The target was a nuclear transport factor 2 family protein from Cyanophyceae.

Target sequence: MSTPFTQDEINTFVADWYKLLDVHAPLESYKPLIADNFVLTVPEFTVEGWEGFKGWYERAIGLFFDEVHEVKSAEIVGTEGDITQVKVVVRWEASRWIPPAATSDRIIMDAYQTWHLTRSAAGTPAFVKYIVDKAEYAEGSATL

Starting nanobody, numbered sequentially rather than by an antibody scheme: EVQLVESGGGLVQAGGSLRLSCVASGITSLSFGSAWYRQPPGNERDWVATITRSSTYYADSVKGRFTVSRDNAKNTLYLQMNSLEPEDTATYYCWDVWFQIWGQGTLVTVSS

This is the structural model for those sequences.
């Protein structure tokens, strides 16, 4: 029987997740975090499964650099079956360079996200859904 | 799955104009930027113009003559080419920043 995630477990996972993103961690670090039925949704598109995550990640780290994620909040908002639902607000900063521009752009935004997490066989969190619901850009930010 | 298809190329006399189109399919939203490149016969692929949500950029050789634009509702990238010169003869390719894919190219031939 699966035990619901505690808020402390979620807080730890959120910090660990964004640390991996910020350091552009190798793909192997993510494999245990992505469930077989994974769906990633951003306003622009949706990708599915490990291959969807891999493609998204490889493109993201190729385009964005000097990334910083500052977690503003991460709150459990419900549990249904083995799924824990979390609302996350994170400040994301990143540089983006599109060749052959003379300079990079700086993106600064608050991302509002909905996460669906399940326990892996090892008892650790794994994503079933990773949804970016909206972005609110800081004044002067480049936009996606 | 995602495809870019260029069209609008052809033969034109120097001083003339052409409008190229690049239609994106497979995923229906434009991503983080798009670009035009060209490959003159026997040469390497050269950058022509880039468009993002906020800005446009041009190679020096085409500034003032070429205009890149985008119609998000149609998932279409355009290149308006005016005052064409024989040196503009090339196969023109569109390229997507996010998916890092190319179209098949459309040939533009500018006769003197």
């Amino acid at each position: 029987m699966s035990t619901p995630f505690t808020q402390d477990e979620i807080n730890t996972f959120v910090a660990d997740w964004y640390k991996l993103l910020d350091v552009h961690a190798p793909l192997e670090s993510y494999k245990p975090l992505i469930a077989d039925n994974f769906v990633l949704t951003v306003p622009e598109f949706t990708v599915e499964g490990w291959e969807g995550f891999k493609g998204w990640y490889e493109r993201a780290i190729g385009l964005f650099f000097d990334e910083v994620h500052e977690v503003k909040s991460a709150e459990i908002v419900g549990t249904e079956g083995d799924i824990t639902q979390v609302k996350v607000v994170v400040r994301w900063e990143a540089s983006r360079w599109i060749p052959p521009a003379a300079t990079s752009d700086r993106i600064i935004m608050d991302a509002y996200q909905t996460w669906h997490l399940t326990r892996s066989a090892a008892g650790t969190p794994a994503f079933v859904k990773y949804i970016v619901d909206k972005a609110e850009y800081a004044e002067g930010s480049a936009t996606l | 799955e995602v495809q870019l298809v260029e069209s609008g190329g052809g033969l034109v006399q120097a001083g003339g104009s052409l409008r190229l189109s690049c239609v994106a399919s497979g995923i229906t939203s434009l991503s983080f930027g798009s670009a035009w490149y060209r490959q003159p016969p026997g040469n390497e692929r050269d950058w022509v113009a880039t468009i993002t949500r906020s800005s446009t950029y041009y190679a020096d050789s085409v500034k003032g003559r070429f205009t890149v634009s985008r119609d998000n509702a149609k998932n279409t990238l355009y290149l308006q080419m005016n005052s064409l010169e024989p040196e503009d003869t090339a196969t023109y390719y569109c390229w997507d920043v996010w998916f890092q894919i190319w179209g098949q190219g459309t040939l533009v031939t500018v006769s003197s």

All structures and binding outcomes described here were computed, and none was measured.

## Round 1: Positions 27 and 32

The predicted verdict on I27Y+F32L was weaker binding than the starting design, which remained the reference. In CDR1, Phe32 had rested against the target's Leu144, while Ile27 had no stable contact. The variant could not be placed reliably, so the loss of the ring at 32 was only a possible cause.

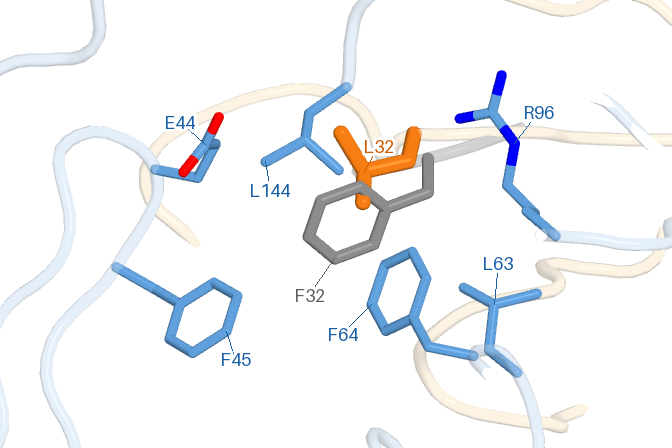
F32L overlaid on the earlier pose near target Phe45 and Leu144, with the old side chain gray, the new one orange and target residues blue. Here and below, any dashes link polar atoms that lie close in one sampled model; the text counts only contacts that most of the models share.

## Round 2: Positions 32 and 99

Following F32Y+F99W, the complex showed improved predicted binding, and both swaps entered the reference. Tyr32 kept target Leu144 and also reached Glu44 and Phe45. In CDR3, Trp99 added target Phe45 to the Arg59 contact that phenylalanine had made. Both larger aromatics thus converged on one target ring, plausibly burying more of it.

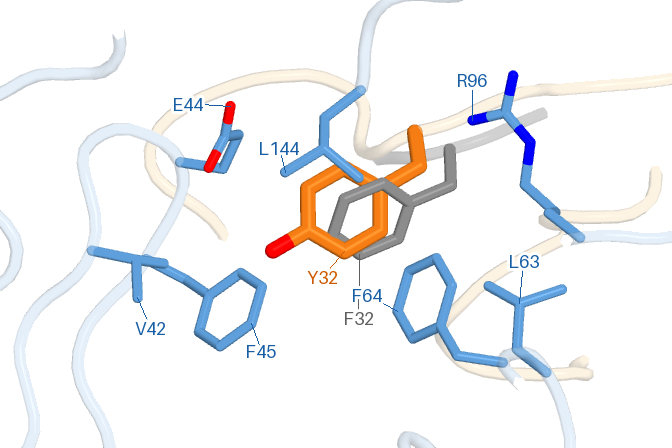
F32Y beside target Glu44, Phe45 and Leu144.

## Round 3: Positions 32, 53 and 54

Modelling indicated that Y32M+R53Y+S54R greatly weakened the interface. In CDR2, Arg53 had lain against target Leu144 and hydrogen-bonded to its backbone, while Ser54 only grazed Thr143. No dependable pose emerged. Replacing Arg53 and Tyr32 together may have loosened the hold on the target's C-terminal tail.

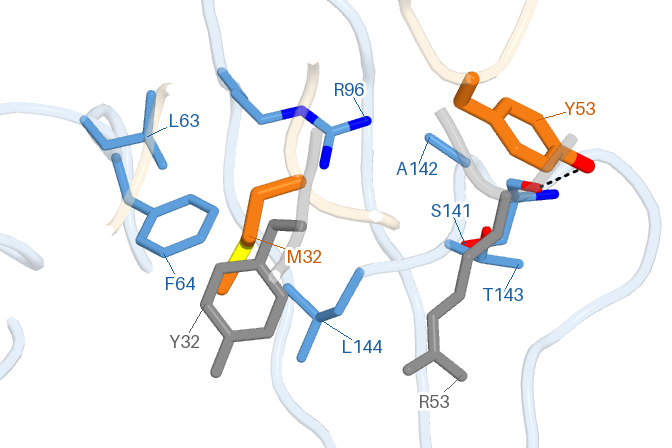
Y32M and R53Y near target Thr143 and Leu144.

## Round 4: Positions 54 and 57

The S54D+Y57E variant was predicted to bind far more strongly than the reference and replaced it. Where serine had been marginal, Asp54 met target Ala142 and Thr143, hydrogen-bonding to the threonine's backbone and side chain. A short carboxylate is well suited to accepting such bonds from a loop. Position 57 made no lasting contact as either residue, so Asp54 was the likelier contributor, although it was not tested alone.

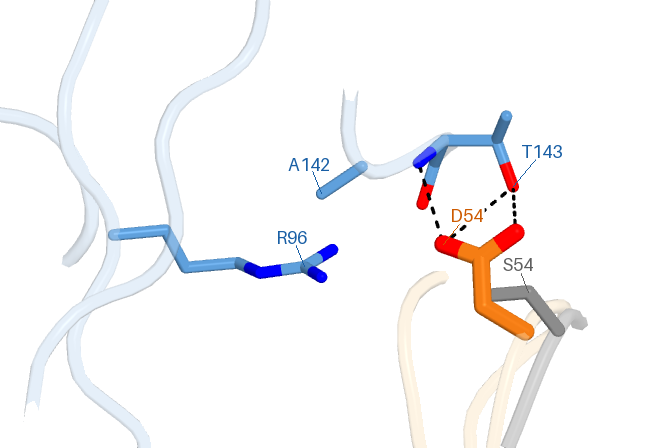
S54D with target Arg96, Ala142 and Thr143.

## Round 5: Positions 32 and 54

Predicted binding worsened with Y32F+D54G. In the current reference, Tyr32 hydrogen-bonded to target Glu44. Lacking the hydroxyl, Phe32 left Glu44 and Phe45 for Leu63, Phe64 and Arg96, though it kept Leu144. Gly54 gave up the bonds to target Thr143. The new contacts apparently did not make up for these polar anchors.

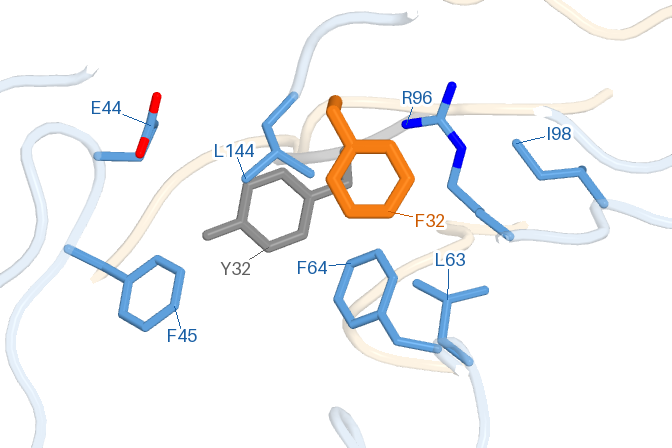
Y32F among target Glu44, Phe45, Leu63, Phe64 and Leu144.

## Round 6: Positions 31, 53 and 54

For the binder carrying S31R+R53L+D54E, computed association was strongly disfavored relative to the reference. Ser31 had sat against target Phe45, while Arg53 and Asp54 bonded to the tail. Leucine's side chain cannot hydrogen-bond, and glutamate holds its charge farther out than aspartate, but without a trustworthy pose neither explanation could be checked.

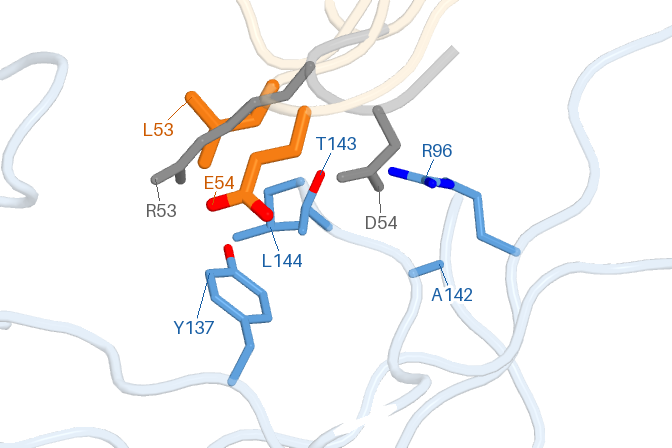
R53L and D54E near target Ala142, Thr143 and Leu144.

## Round 7: Positions 31, 32 and 99

For S31R+Y32L+W99R, the modelled verdict was a severely impaired binder. All three original residues had touched target Phe45, and the variant found no convincing placement. The swaps removed aromatic surface, and Arg99 would have brought a positive charge near target Arg59, both plausible liabilities.

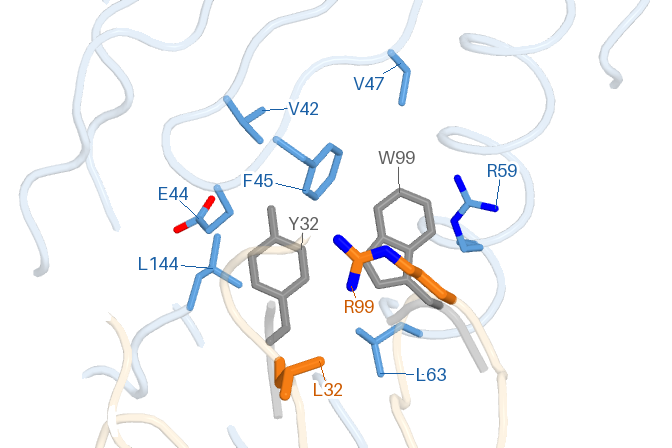
Y32L and W99R overlaid on the earlier pose near target Glu44, Phe45 and Arg59.

## Round 8: Positions 28 and 98

After T28S+W98F, predicted binding was about unchanged, and the reference stood. Ser28 lost the hydrogen bond that threonine had made to the backbone of target Glu44. Phe98 met the same target residues as tryptophan: Phe45 and the helical Trp56, Arg59, Ala60 and Leu63. The smaller ring seemed sufficient for this largely hydrophobic patch.

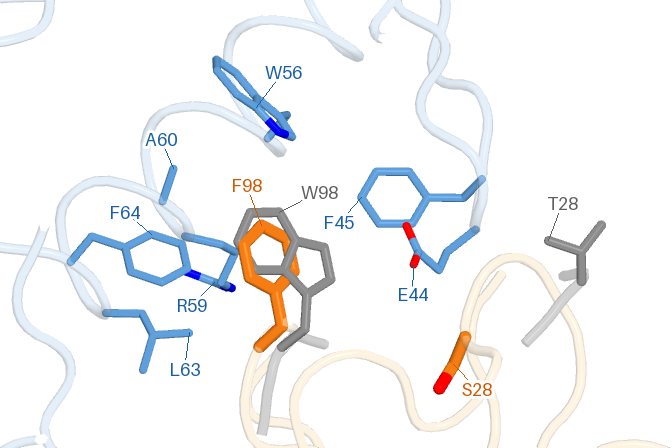
W98F and T28S with target Glu44, Phe45, Trp56 and Leu63.

## Round 9: Positions 32, 98 and 99

The model had Y32I+W98F+W99Q weakening the interface sharply. Ile32 touched target Leu63 and Leu144 but lost Glu44 and Phe45, and Gln99 only brushed Phe45 and Arg59. Phe98 traded target Leu63 for Phe64. Binder Ile27 and Thr28 gained contacts along the target's Pro43–Phe45 stretch, without rescuing the design. Since Phe98 had been tolerated in round 8, the missing rings at 32 and 99 were the likelier cause.

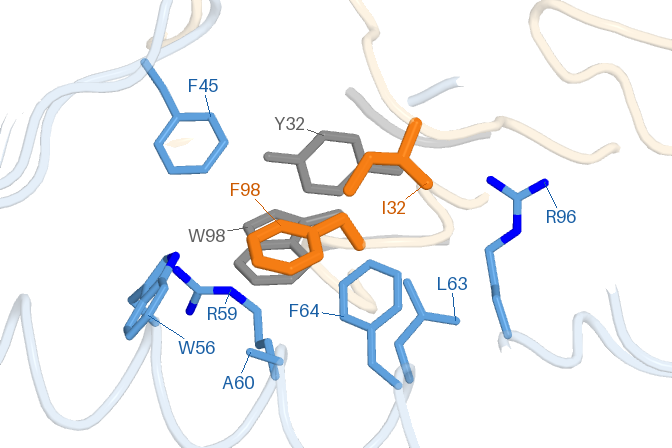
W98F and Y32I near target Phe45, Trp56, Leu63 and Phe64.

## Round 10: Positions 28 and 97

The T28F+V97Y variant was expected to bind less strongly than the reference. Phe28 lost the backbone bond to target Glu44. Valine at 97 had nestled against target Leu63 and Ile98; tyrosine kept Ile98 but left Leu63 for Pro99, hydrogen-bonding to its backbone. Binder Asp54 also slipped from target Ala142. Ser28 had shed the same Glu44 bond without evident cost, so added bulk was the more plausible problem.

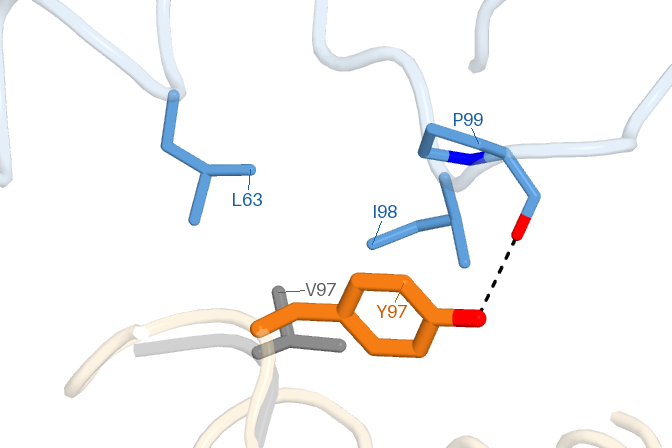
V97Y beside target Leu63, Ile98 and Pro99.

## Round 11: Positions 34 and 55

Predicted binding held with S34A+S55K, and neither swap was kept. Position 34 had no persistent target contact before or after. Lys55 formed a salt bridge with target Asp105 where serine had made no steady contact. Exposed ion pairs often gain little over hydration, which may explain the absence of a benefit.

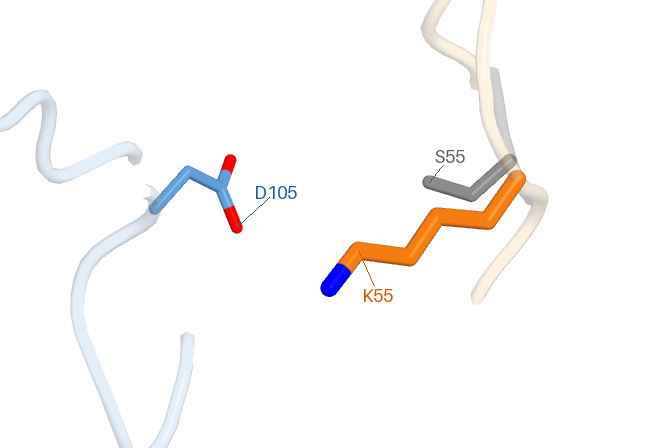
S55K and target Asp105.

## Round 12: Positions 32, 54 and 99

With Y32F+D54G+W99F, modelled association was less favorable than for the reference. This time Phe32 stayed against target Glu44, Phe45 and Leu144, but without the hydrogen bond. Gly54 merely skimmed target Thr143, and Phe99 retained Arg59 but lost Phe45. As in round 5, the decline accompanied the loss of polar anchors.

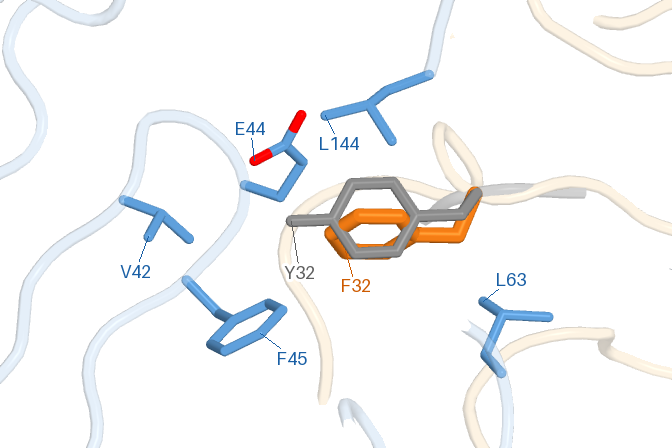
Y32F near target Glu44, Phe45 and Leu144.

## Round 13: Positions 28, 34 and 98

The computed verdict on T28S+S34A+W98F was an improved binder, which became the reference. Ser28 again gave up the Glu44 backbone bond, and Ala34 stayed out of steady contact. Phe98 kept all of tryptophan's partners and added target Phe64. Binder Trp99 gained target Val47 and Trp56, and Ser31 gained Glu44.

Only S34A separated this variant from that of round 8, yet it had brought no gain alongside S55K. The swaps may have cooperated to seat CDR3 more snugly, with Ala34 acting indirectly.

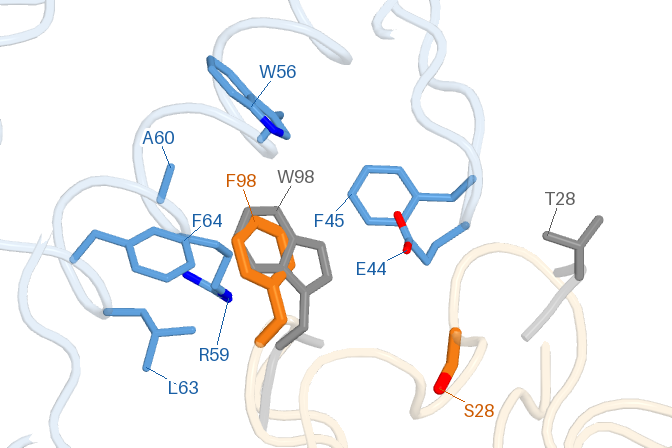
W98F and T28S with target Glu44, Phe45, Trp56, Leu63 and Phe64.

## Round 14: Positions 31 and 54

Following S31T+D54N, the complex showed weaker predicted binding. Thr31 touched target Glu44 as serine had, and Asn54 preserved the hydrogen bonds to Thr143 while touching Ala142. These contacts did not explain the decline. The lost negative charge, with target Arg96 nearby, was one possibility.

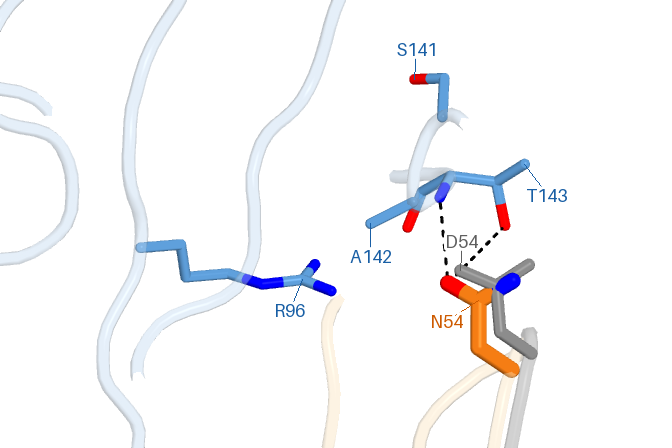
D54N near target Arg96, Ala142 and Thr143.

## Round 15: Positions 98 and 100

According to the model, F98Y+Q100N weakened the interface greatly and left no reliable pose. Phe98 had occupied the hydrophobic patch, and Gln100 had leaned on target Arg59. Tryptophan had fitted at 98, so a poorly accommodated hydroxyl seemed likelier than bulk alone, though the shorter Asn100 could also have mattered.

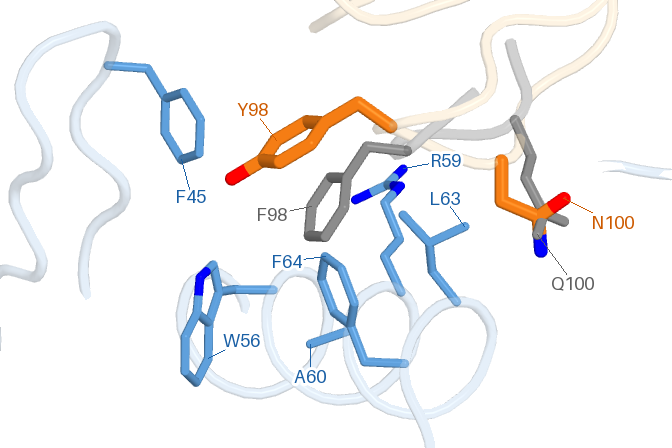
F98Y and Q100N near target Phe45, Trp56, Arg59 and Phe64.

## Round 16: Positions 29 and 52

The S29A+T52V variant was predicted to bind far less strongly than the reference, and its placement was uncertain. Ser29 had only grazed target Glu44, and Thr52 target Arg96 and Ile98. Such faint contacts did not account for the loss. Each swap removed a hydroxyl that might have supported the binder's loops.

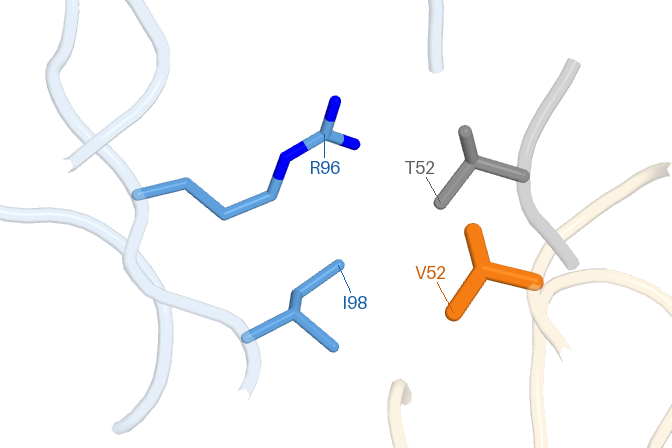
T52V beside target Arg96 and Ile98.

## Round 17: Positions 53 and 54

Expected binding fell steeply with R53L+D54L. Arg53 had lain along target Thr143 and Leu144, and Asp54 had hydrogen-bonded to Thr143. No credible pose remained, consistent with nonpolar side chains being unable to satisfy the tail's polar groups.

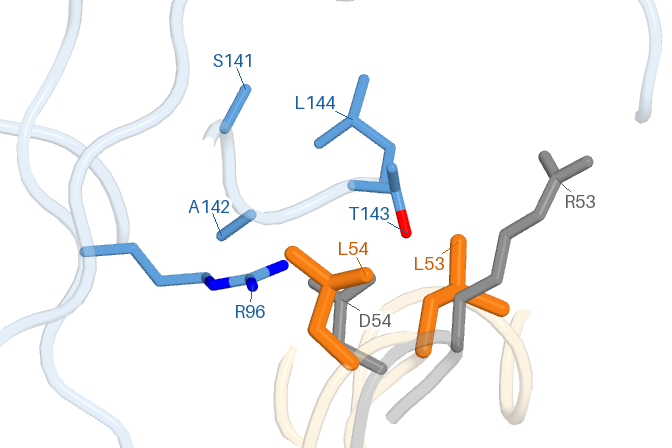
D54L and R53L near target Arg96, Thr143 and Leu144.

## What the target favored

The best design came from round 13 and carried T28S+F32Y+S34A+S54D+Y57E+W98F+F99W. It had a confidently modelled interface and was predicted to bind far better than the start.

Final sequence: EVQLVESGGGLVQAGGSLRLSCVASGISSLSYGAAWYRQPPGNERDWVATITRDSTEYADSVKGRFTVSRDNAKNTLYLQMNSLEPEDTATYYCWDVFWQIWGQGTLVTVSS

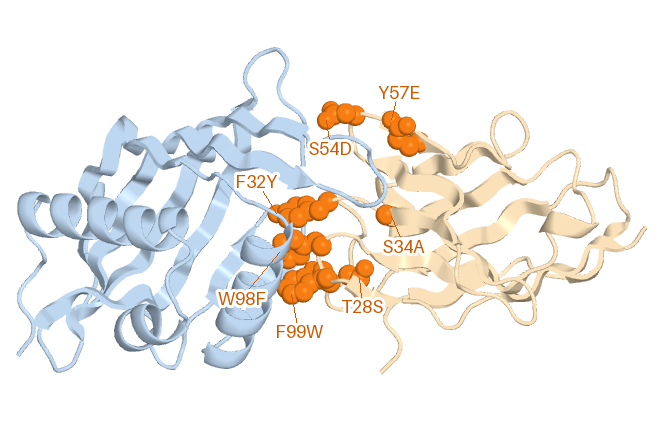
The final complex, with the target pale blue, the binder pale orange and side chains changed from the start as orange spheres.

The predictions favored aromatic side chains around the target's Phe45 and neighboring helix: phenylalanine at binder position 98, where tryptophan was also tolerated, and tryptophan at 99. Tyrosine suited position 32, bonding to target Glu44 while spanning Phe45 and Leu144. A compact Val97 against target Leu63 and Ile98, Gln100 against Arg59 and framework Trp47 against Pro100 completed this surface.

At the target's tail, the predictions favored Arg53 alongside Leu144 and a short, charged acceptor, Asp54, for Thr143. They disfavored variants that lost the rings at 32 or 99, put tyrosine at 97 or 98, replaced Arg53 or Asp54, or removed the hydroxyls at 29 and 52. Because swaps always came in groups, these cautions applied more firmly to the combinations than to any single residue.